A binder for this helix-turn-helix transcriptional regulator from a Verrucomicrobiota bacterium must cover a largely oily surface assembled from helices, strands and loops. Burying nonpolar side chains frees water, but shapes must fit and polar groups need partners. Every structure and binding effect here, however plausible, is computed rather than measured.

Target sequence: MHTIRFPMSGAGFPLHQVVCQLLENALEQALLITNDLGEVLFATRQTRLILRTFFSERSDSVIPEQLLNWLLKGDTTKPLVARHPEKGEIEVHNFPLFRSGSLSLMRLEHKNSDHGPKALRALGLTAREAEVLYWITEGKTNPEIAIILDASTDTVKKHAANLYAKLGVPTRTSAARCALPVLQSRLSQQRLA

Starting binder, 63 residues: SSEEVFIVLLKILLSYLKKKGKAVKEVKKFLKEAKKDPGLSPEAKKILNQIEKVVEEIERKRR

Folding the sequences together gives this model.
């Protein structure tokens, strides 16, 4: 697998890496840019988590074979639907970029009938971790979450620590930021329908 | 090509700024560093100028 390199400043500053970090920190959607070899040129953190969850893919540099086959041989005017018996469904939407034709922008959306916490399982969380994270996004404290879930505060703290590690984030606020695009994507589709 | 990807990322950043208006300080820092690169294409420079104008508009609206 090959890593695509981008323009550098004269001081060795990787401009595309800075833009990627800005977009990951602020962007509320799961986005992916690839070339026609399936090499990942840009992926939000949410995209990487979704791909690991639904495709068991461990590589951050190449998209899963199912997604590449869809891009090369499938009908990309219709979304790819990937289903998981316990994790729900995602849709992948393709937006080819430019006439030179080698780049694809993809948007990943978690499509499930579950409301609230179950949607967050797409982030690679257990059912309990997804429940804890959901109430974190609703502004609840660990003691309040413990009451809601009929668990001890210590149990909620353990789930919180585990989900932070799974999301690769150090803080409660960062964890909530990972969750909001998943929850907001579903709401946005409901409004547009 | 890597230039095409950079252009796409800049377009996404511009759209984000227009819609959300967040991370303005971080974007300004990026703009300052990006303008130091002598190898920027005309298209990249055009989009960077558009991003700068949006940043200036956002700051003008804030007190």
């Amino acid at each position: 697998m090959h890593t695509i390199r981008f323009p550098m400043s004269g001081a060795g500053f990787p401009l595309h890496q800075v833009v990627c970090q800005l977009l990951e920190n602020a962007l509320e959607q799961a986005l992916l840019i690839t070339n026609d070899l399936g090499e990942v040129l840009f992926a939000t953190r949410q995209t990487r988590l979704i791909l690991r969850t639904f495709f068991s893919e461990r590589s951050d540099s190449v998209i899963p074979e199912q997604l590449l086959n869809w891009l090369l041989k499938g009908d990309t005017t219709k979304p790819l639907v990937a289903r998981h018996p316990e994790k729900g469904e995602i849709e992948v939407h393709n937006f080819p970029l430019f006439r030179s034709g080698s780049l694809s922008l993809m948007r990943l959306e978690h499509k499930n009938s579950d409301h609230g916490p179950k949607a967050l399982r797409a982030l690679g969380l257990t059912a309990r971790e997804a429940e804890v994270l959901y109430w974190i996004t609703e502004g609840k404290t660990n003691p309040e979450i413990a009451i809601i879930l009929d668990a001890s505060t210590d149990t909620v703290k353990k789930h919180a620590a585990n989900l932070y590690a799974k999301l690769g984030v150090p803080t409660r606020t960062s964890a909530a930021r990972c969750a909001l695009p998943v929850l907001q994507s579903r709401l946005s589709q409901q409004r547009l329908a | 090509s890597s230039e095409e990807v950079f252009i796409v990322l800049l377009k996404i950043l511009l759209s984000y700024l227009k819609k959300k208006g967040k991370a303005v300080k971080e974007v300004k820092k990026f703009l300052k560093e990006a303008k130091k690169d002598p190898g920027l294409s005309p298209e990249a420079k055009k989009i960077l100028n558009q991003i700068e104008k949006v940043v200036e508009e956002i700051e003008r609206k804030r007190r």

The binder meets the target mainly with its first two helices. Each round makes swaps in the baseline, the best design so far. Swapped residues are always the binder's.

Problem. In the first helix, I12 rests on target L23 and L31; in the second, E33 grazes target L15. Tell me if I12→V/E33→R compromises predicted binding.

Solution. It doesn't; predicted binding strengthens, and both swaps enter the baseline. V12 keeps target L23 and trades L31 for F98, which binder K11 also reaches. R33 only brushes target L15 and V18. A smaller side chain may let the helix settle differently, but neither swap is isolated.

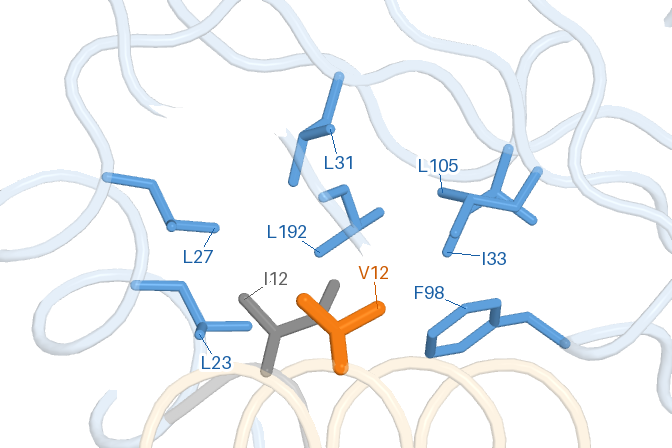
I12→V near target L23, L31 and F98, with the old side chain gray, the new one orange and the target blue. These views use one predicted model apiece and draw its polar contacts as dashes; the discussion ignores those that don't recur across predictions.

Problem. First-helix K19 has no lasting target contact. If K19→H were the only difference from the baseline, would predicted binding remain the same?

Solution. Yes, it is expected to stay about level, and the baseline stands. Histidine finds no steady partner either, which probably explains the indifference.

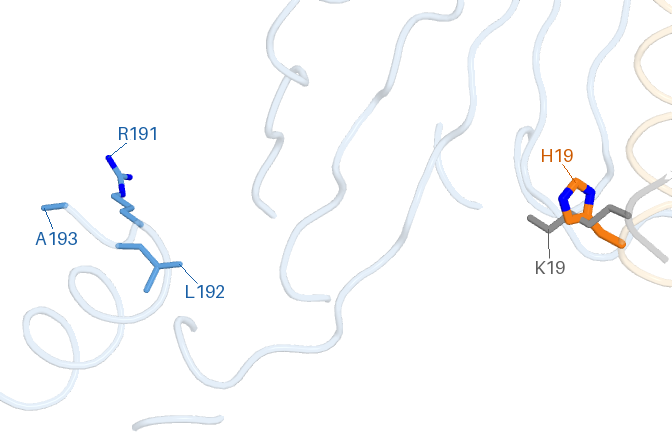
K19→H with target R191, L192 and A193.

Problem. At opposite ends of the first helix, E4 skims target S100, G101 and L103, and S15 lies against target F98. Does E4→P/S15→P make the modelled association less stable?

Solution. Yes, the modelled association is far less stable, so both are dropped. No reliable binding arrangement emerges. Proline lacks a backbone NH and may disrupt this helix, though either swap could be responsible.

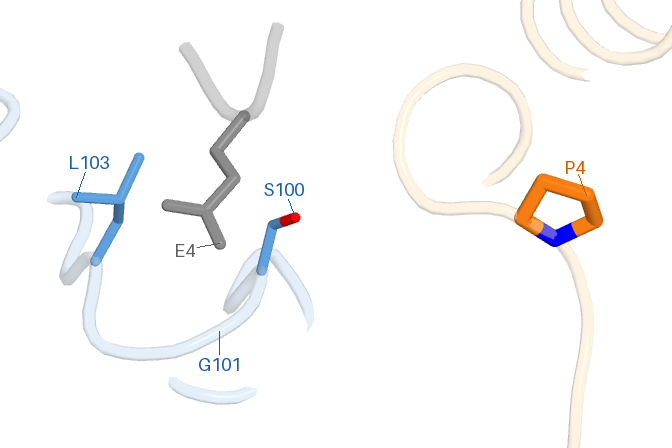
E4→P overlaid on the baseline pose, beside target S100, G101 and L103.

Problem. First-helix V5 touches target F6 and L41, while I7 just reaches target S100. Does V5→K/I7→L leave predicted binding intact?

Solution. No, predicted binding is severely impaired, and the baseline stays. The binder's placement becomes uncertain. A charge among nonpolar neighbours is the likelier culprit, but leucine is not tested separately.

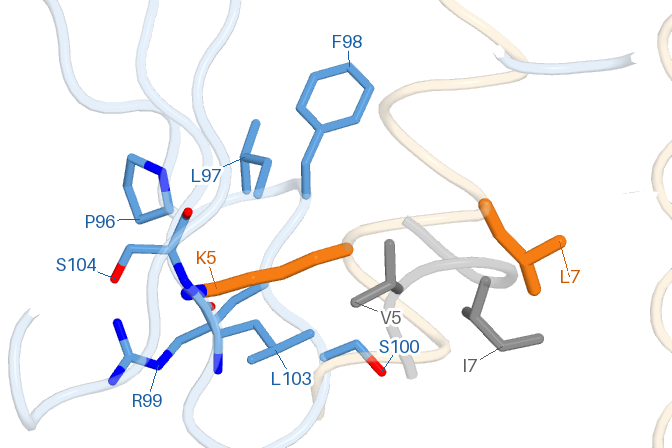
V5→K/I7→L overlaid on the baseline pose, near target F98, S100 and L103.

Problem. V5 still sits against target F6 and L41. With V5→F, is the binder expected to become less sticky toward the target?

Solution. No, it is predicted to be stickier, and F5 joins the baseline. The ring keeps both partners and adds target H16, C20, I33, F42 and L103. It apparently fills a hydrophobic hollow too large for valine, outweighing the contacts that binder F6 and L9 give up.

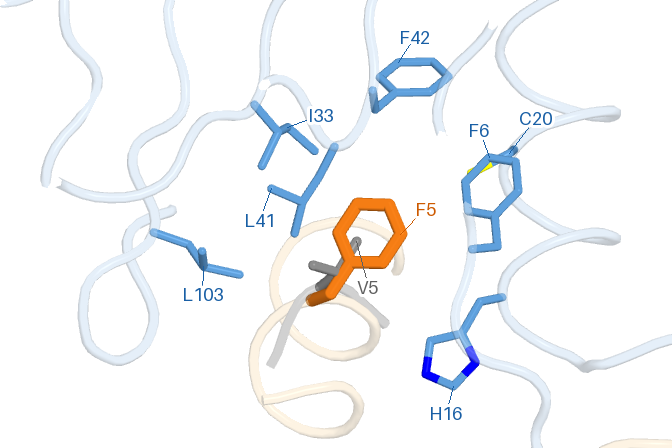
V5→F among target F6, H16, C20, I33, L41, F42 and L103.

Problem. On the second helix, F30 covers target L15, V18, V19 and L22, and R33 now hydrogen-bonds to the backbone of target F13. Tell me plainly whether F30→W/R33→K helps or harms predicted binding.

Solution. It harms predicted binding greatly, and neither swap is kept. W30 loses target L22, and K33 holds nothing steadily. The bulkier ring may fit poorly, but its effect cannot be separated from the lysine's.

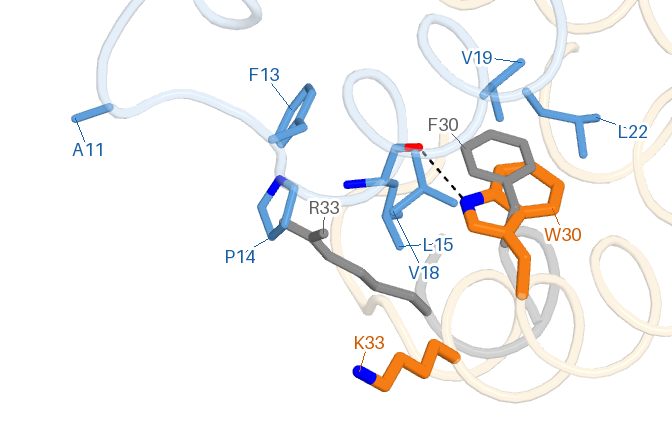
F30→W/R33→K beside target F13, L15, V18, V19 and L22.

Problem. R33 retains that hydrogen bond, and D37, in the following loop, leans on target L15. Tell me if R33→M/D37→E compromises binding in the model.

Solution. It doesn't; modelled binding improves, and both are carried forward. M33 gives up the hydrogen bond and settles against target V18, while E37 stays on L15. Methionine plausibly suits this greasy patch, though the gain belongs to the pair.

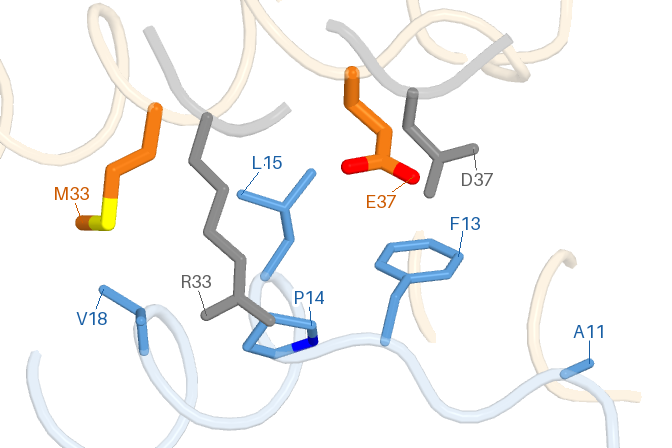
R33→M/D37→E near target F13, L15 and V18.

Problem. Along the first helix, V8 nestles against target I33, S100 and L103, and L13 meets target L23. If V8→N/L13→F were the only difference, would predicted binding remain the same?

Solution. No, it is predicted to fall sharply, so the baseline holds. The model cannot place the binder with confidence. Asparagine may bury an unpartnered amide, phenylalanine may crowd its neighbours, or both.

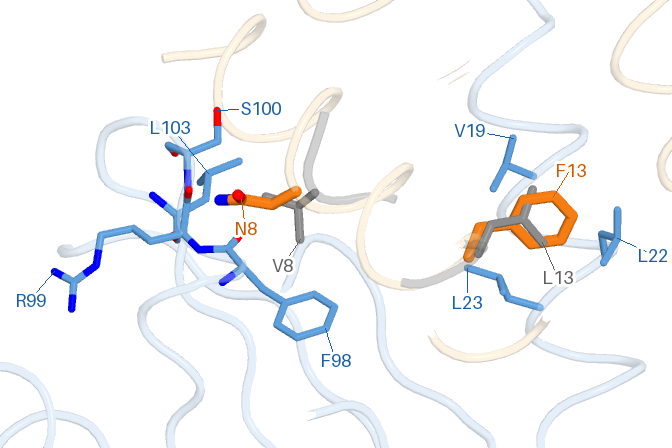
V8→N/L13→F overlaid on the baseline pose, near target L23, S100 and L103.

Problem. V8 has those same partners, and K19 has none. Does V8→E/K19→P make the computed association less stable?

Solution. Yes, the computed association is much weaker, and both are discarded. Again there is no dependable pose. Burying a carboxylate is costly, and proline can distort the helix end, so either could account for it.

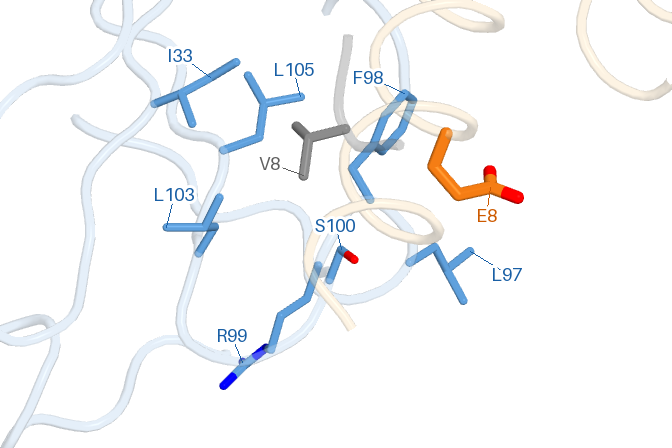
V8→E overlaid on the baseline pose, near target I33, S100 and L103.

Problem. V12 now lies against target L23, F98 and L105. Does V12→F leave expected binding intact?

Solution. No, it impairs expected binding, and valine stays. F12 exchanges target F98 for L31, while binder F5 loses target L103 and binder E4 loses target G101. Space here seems limited, so the ring probably nudges the helix off its seat.

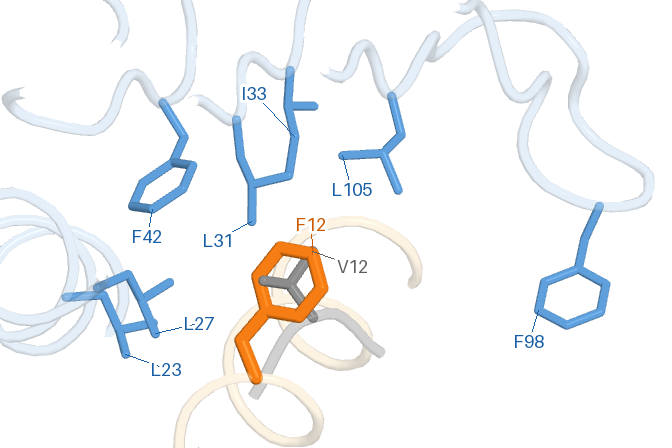
V12→F among target L23, L31, F98 and L105.

Problem. F5 occupies the hollow around target I33, L41 and F42, while K19 remains unengaged. With F5→T/K19→R, does the modelled binder become less sticky?

Solution. Yes, it is predicted to be less sticky, leaving the baseline unchanged. T5 touches only target F6. R19 contacts target R191 and hydrogen-bonds to its backbone, which apparently cannot make up for the vacated hollow.

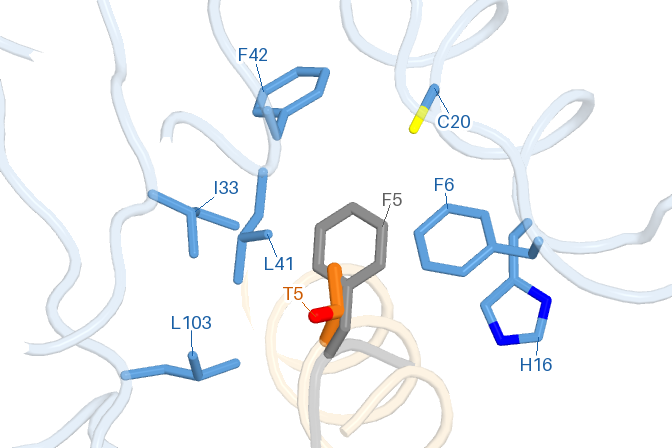
F5→T with target F6, H16, I33, L41 and F42.

Problem. F5 has the same surroundings, and S15 rests on target F98. Tell me plainly whether F5→T/S15→A helps or harms predicted binding.

Solution. It harms predicted binding, and is set aside. A15 preserves the F98 contact, but T5 reaches only target H16. Since both threonine variants decline, the missing ring is the likely cause.

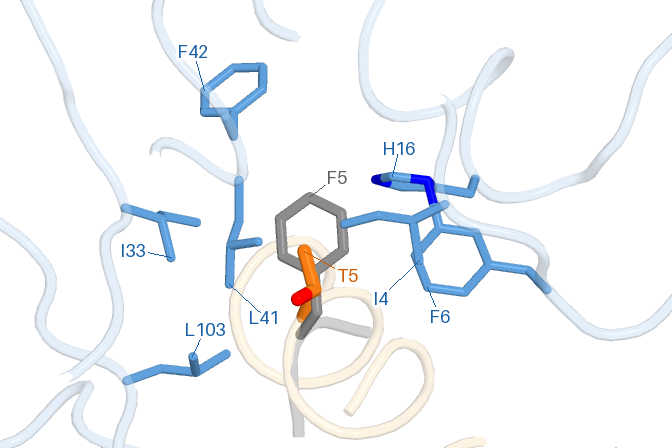
F5→T with target H16, I33, L41, F42 and L103.

Problem. The binder's F6, in the first helix, sits on target L15 and H16. Tell me if F6→W compromises computed binding.

Solution. Yes, computed binding is badly compromised, so phenylalanine remains. W6 keeps only target H16. Farther away, binder K11 loses its hydrogen bond to the target R99 backbone and binder V27 leaves target L22, suggesting that the larger ring shifts the whole binder.

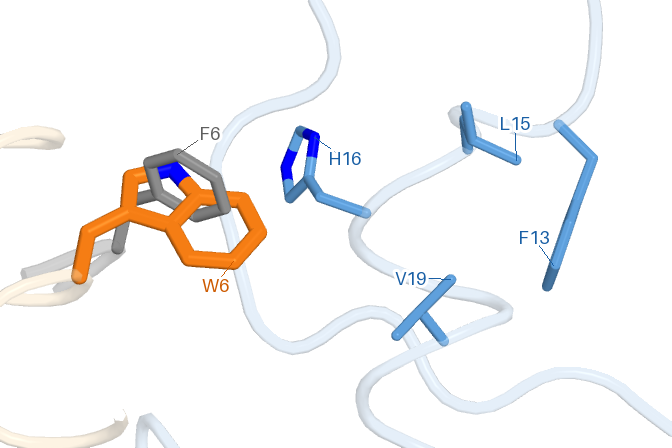
F6→W beside target F13, L15, H16 and V19.

Problem. S15 contacts target F98, and F30 spans target L15, V18 and V19. If S15→V/F30→Y were the only difference, would predicted binding remain the same?

Solution. No, predicted binding drops steeply, and neither is retained. V15 lets go of F98, while Y30 keeps the same partners. Binder E4 trades its packing on the target loop for a hydrogen bond to target S102. Valine's branching or tyrosine's hydroxyl may be unwelcome, but the contacts do not settle which.

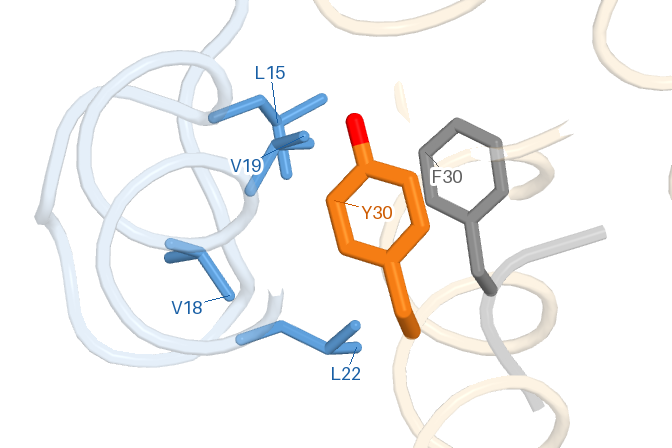
F30→Y against target L15, V18, V19 and L22.

Problem. E4 lies along target S100, G101 and L103, and E37 touches target L15. Does E4→D/E37→D make the modelled association less stable?

Solution. No, modelled stability is about the same, so the baseline is kept. D4 loses G101 but hydrogen-bonds to S100. D37 moves to target P7 and bonds to the backbone of target M8. These peripheral positions seem to accommodate either acid.

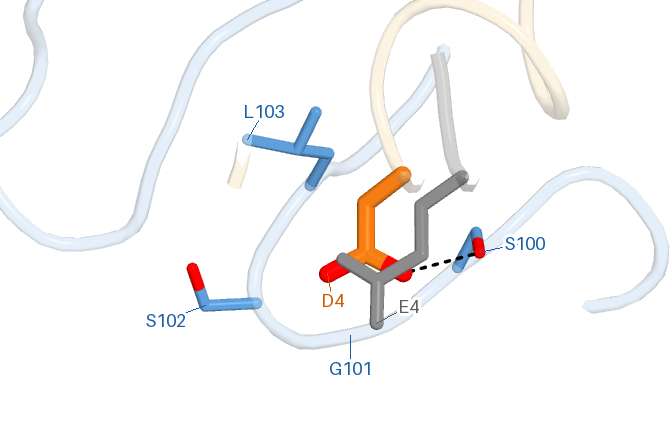
E4→D beside target S100, G101, S102 and L103.

Problem. K19 makes no steady contact, and L40, in a binder loop, only grazes target L15. Does K19→M/L40→I leave predicted binding intact?

Solution. No, predicted binding suffers heavily, and both are rejected. No trustworthy pose is found. The sparse original contacts do not explain this; an effect on the binder's own fold is possible.

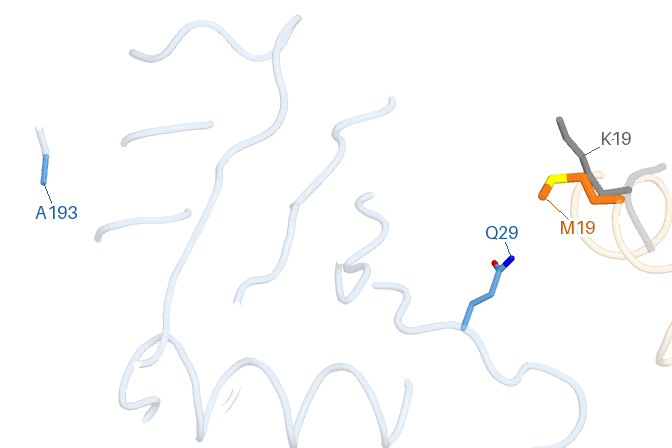
K19→M with target Q29 and A193.

The best design overall comes from round seven. It carries V5→F/I12→V/E33→M/D37→E relative to the start and is predicted to bind far better, with a confidently modelled interface.

Final binder: SSEEFFIVLLKVLLSYLKKKGKAVKEVKKFLKMAKKEPGLSPEAKKILNQIEKVVEEIERKRR

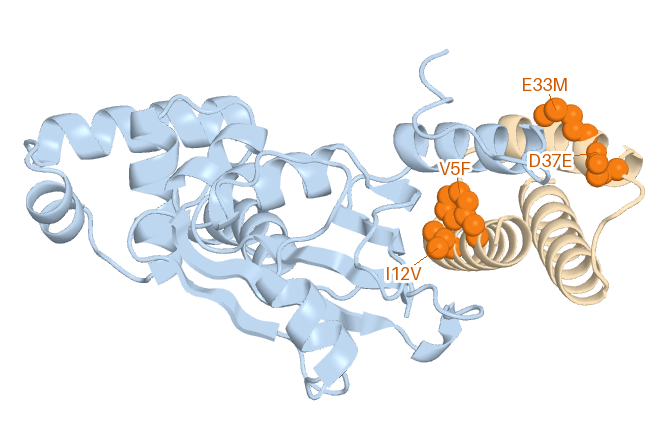
The final complex, target pale blue and binder pale orange, with side chains that differ from the start as orange spheres.

The predictions favor a nonpolar face sized to this target. Binder position 5 wants phenylalanine, reaching target I33, L41 and F42. Position 12 favors compact valine over phenylalanine, and position 6 favors phenylalanine over tryptophan. Paired swaps suggest, less firmly, keeping valine at 8, phenylalanine at 30 and methionine at 33. In the final model, binder L9, L13 and Y16 extend the oily contact along the target helix, while binder K11 hydrogen-bonds to the backbone of target L97 and R99. Positions 4 and 37 appear to accept either acid.

The predictions caution against prolines in the first helix, polar or charged residues at 5 and 8, and larger rings at 6, 12 and 30, although several of these appear only alongside another swap.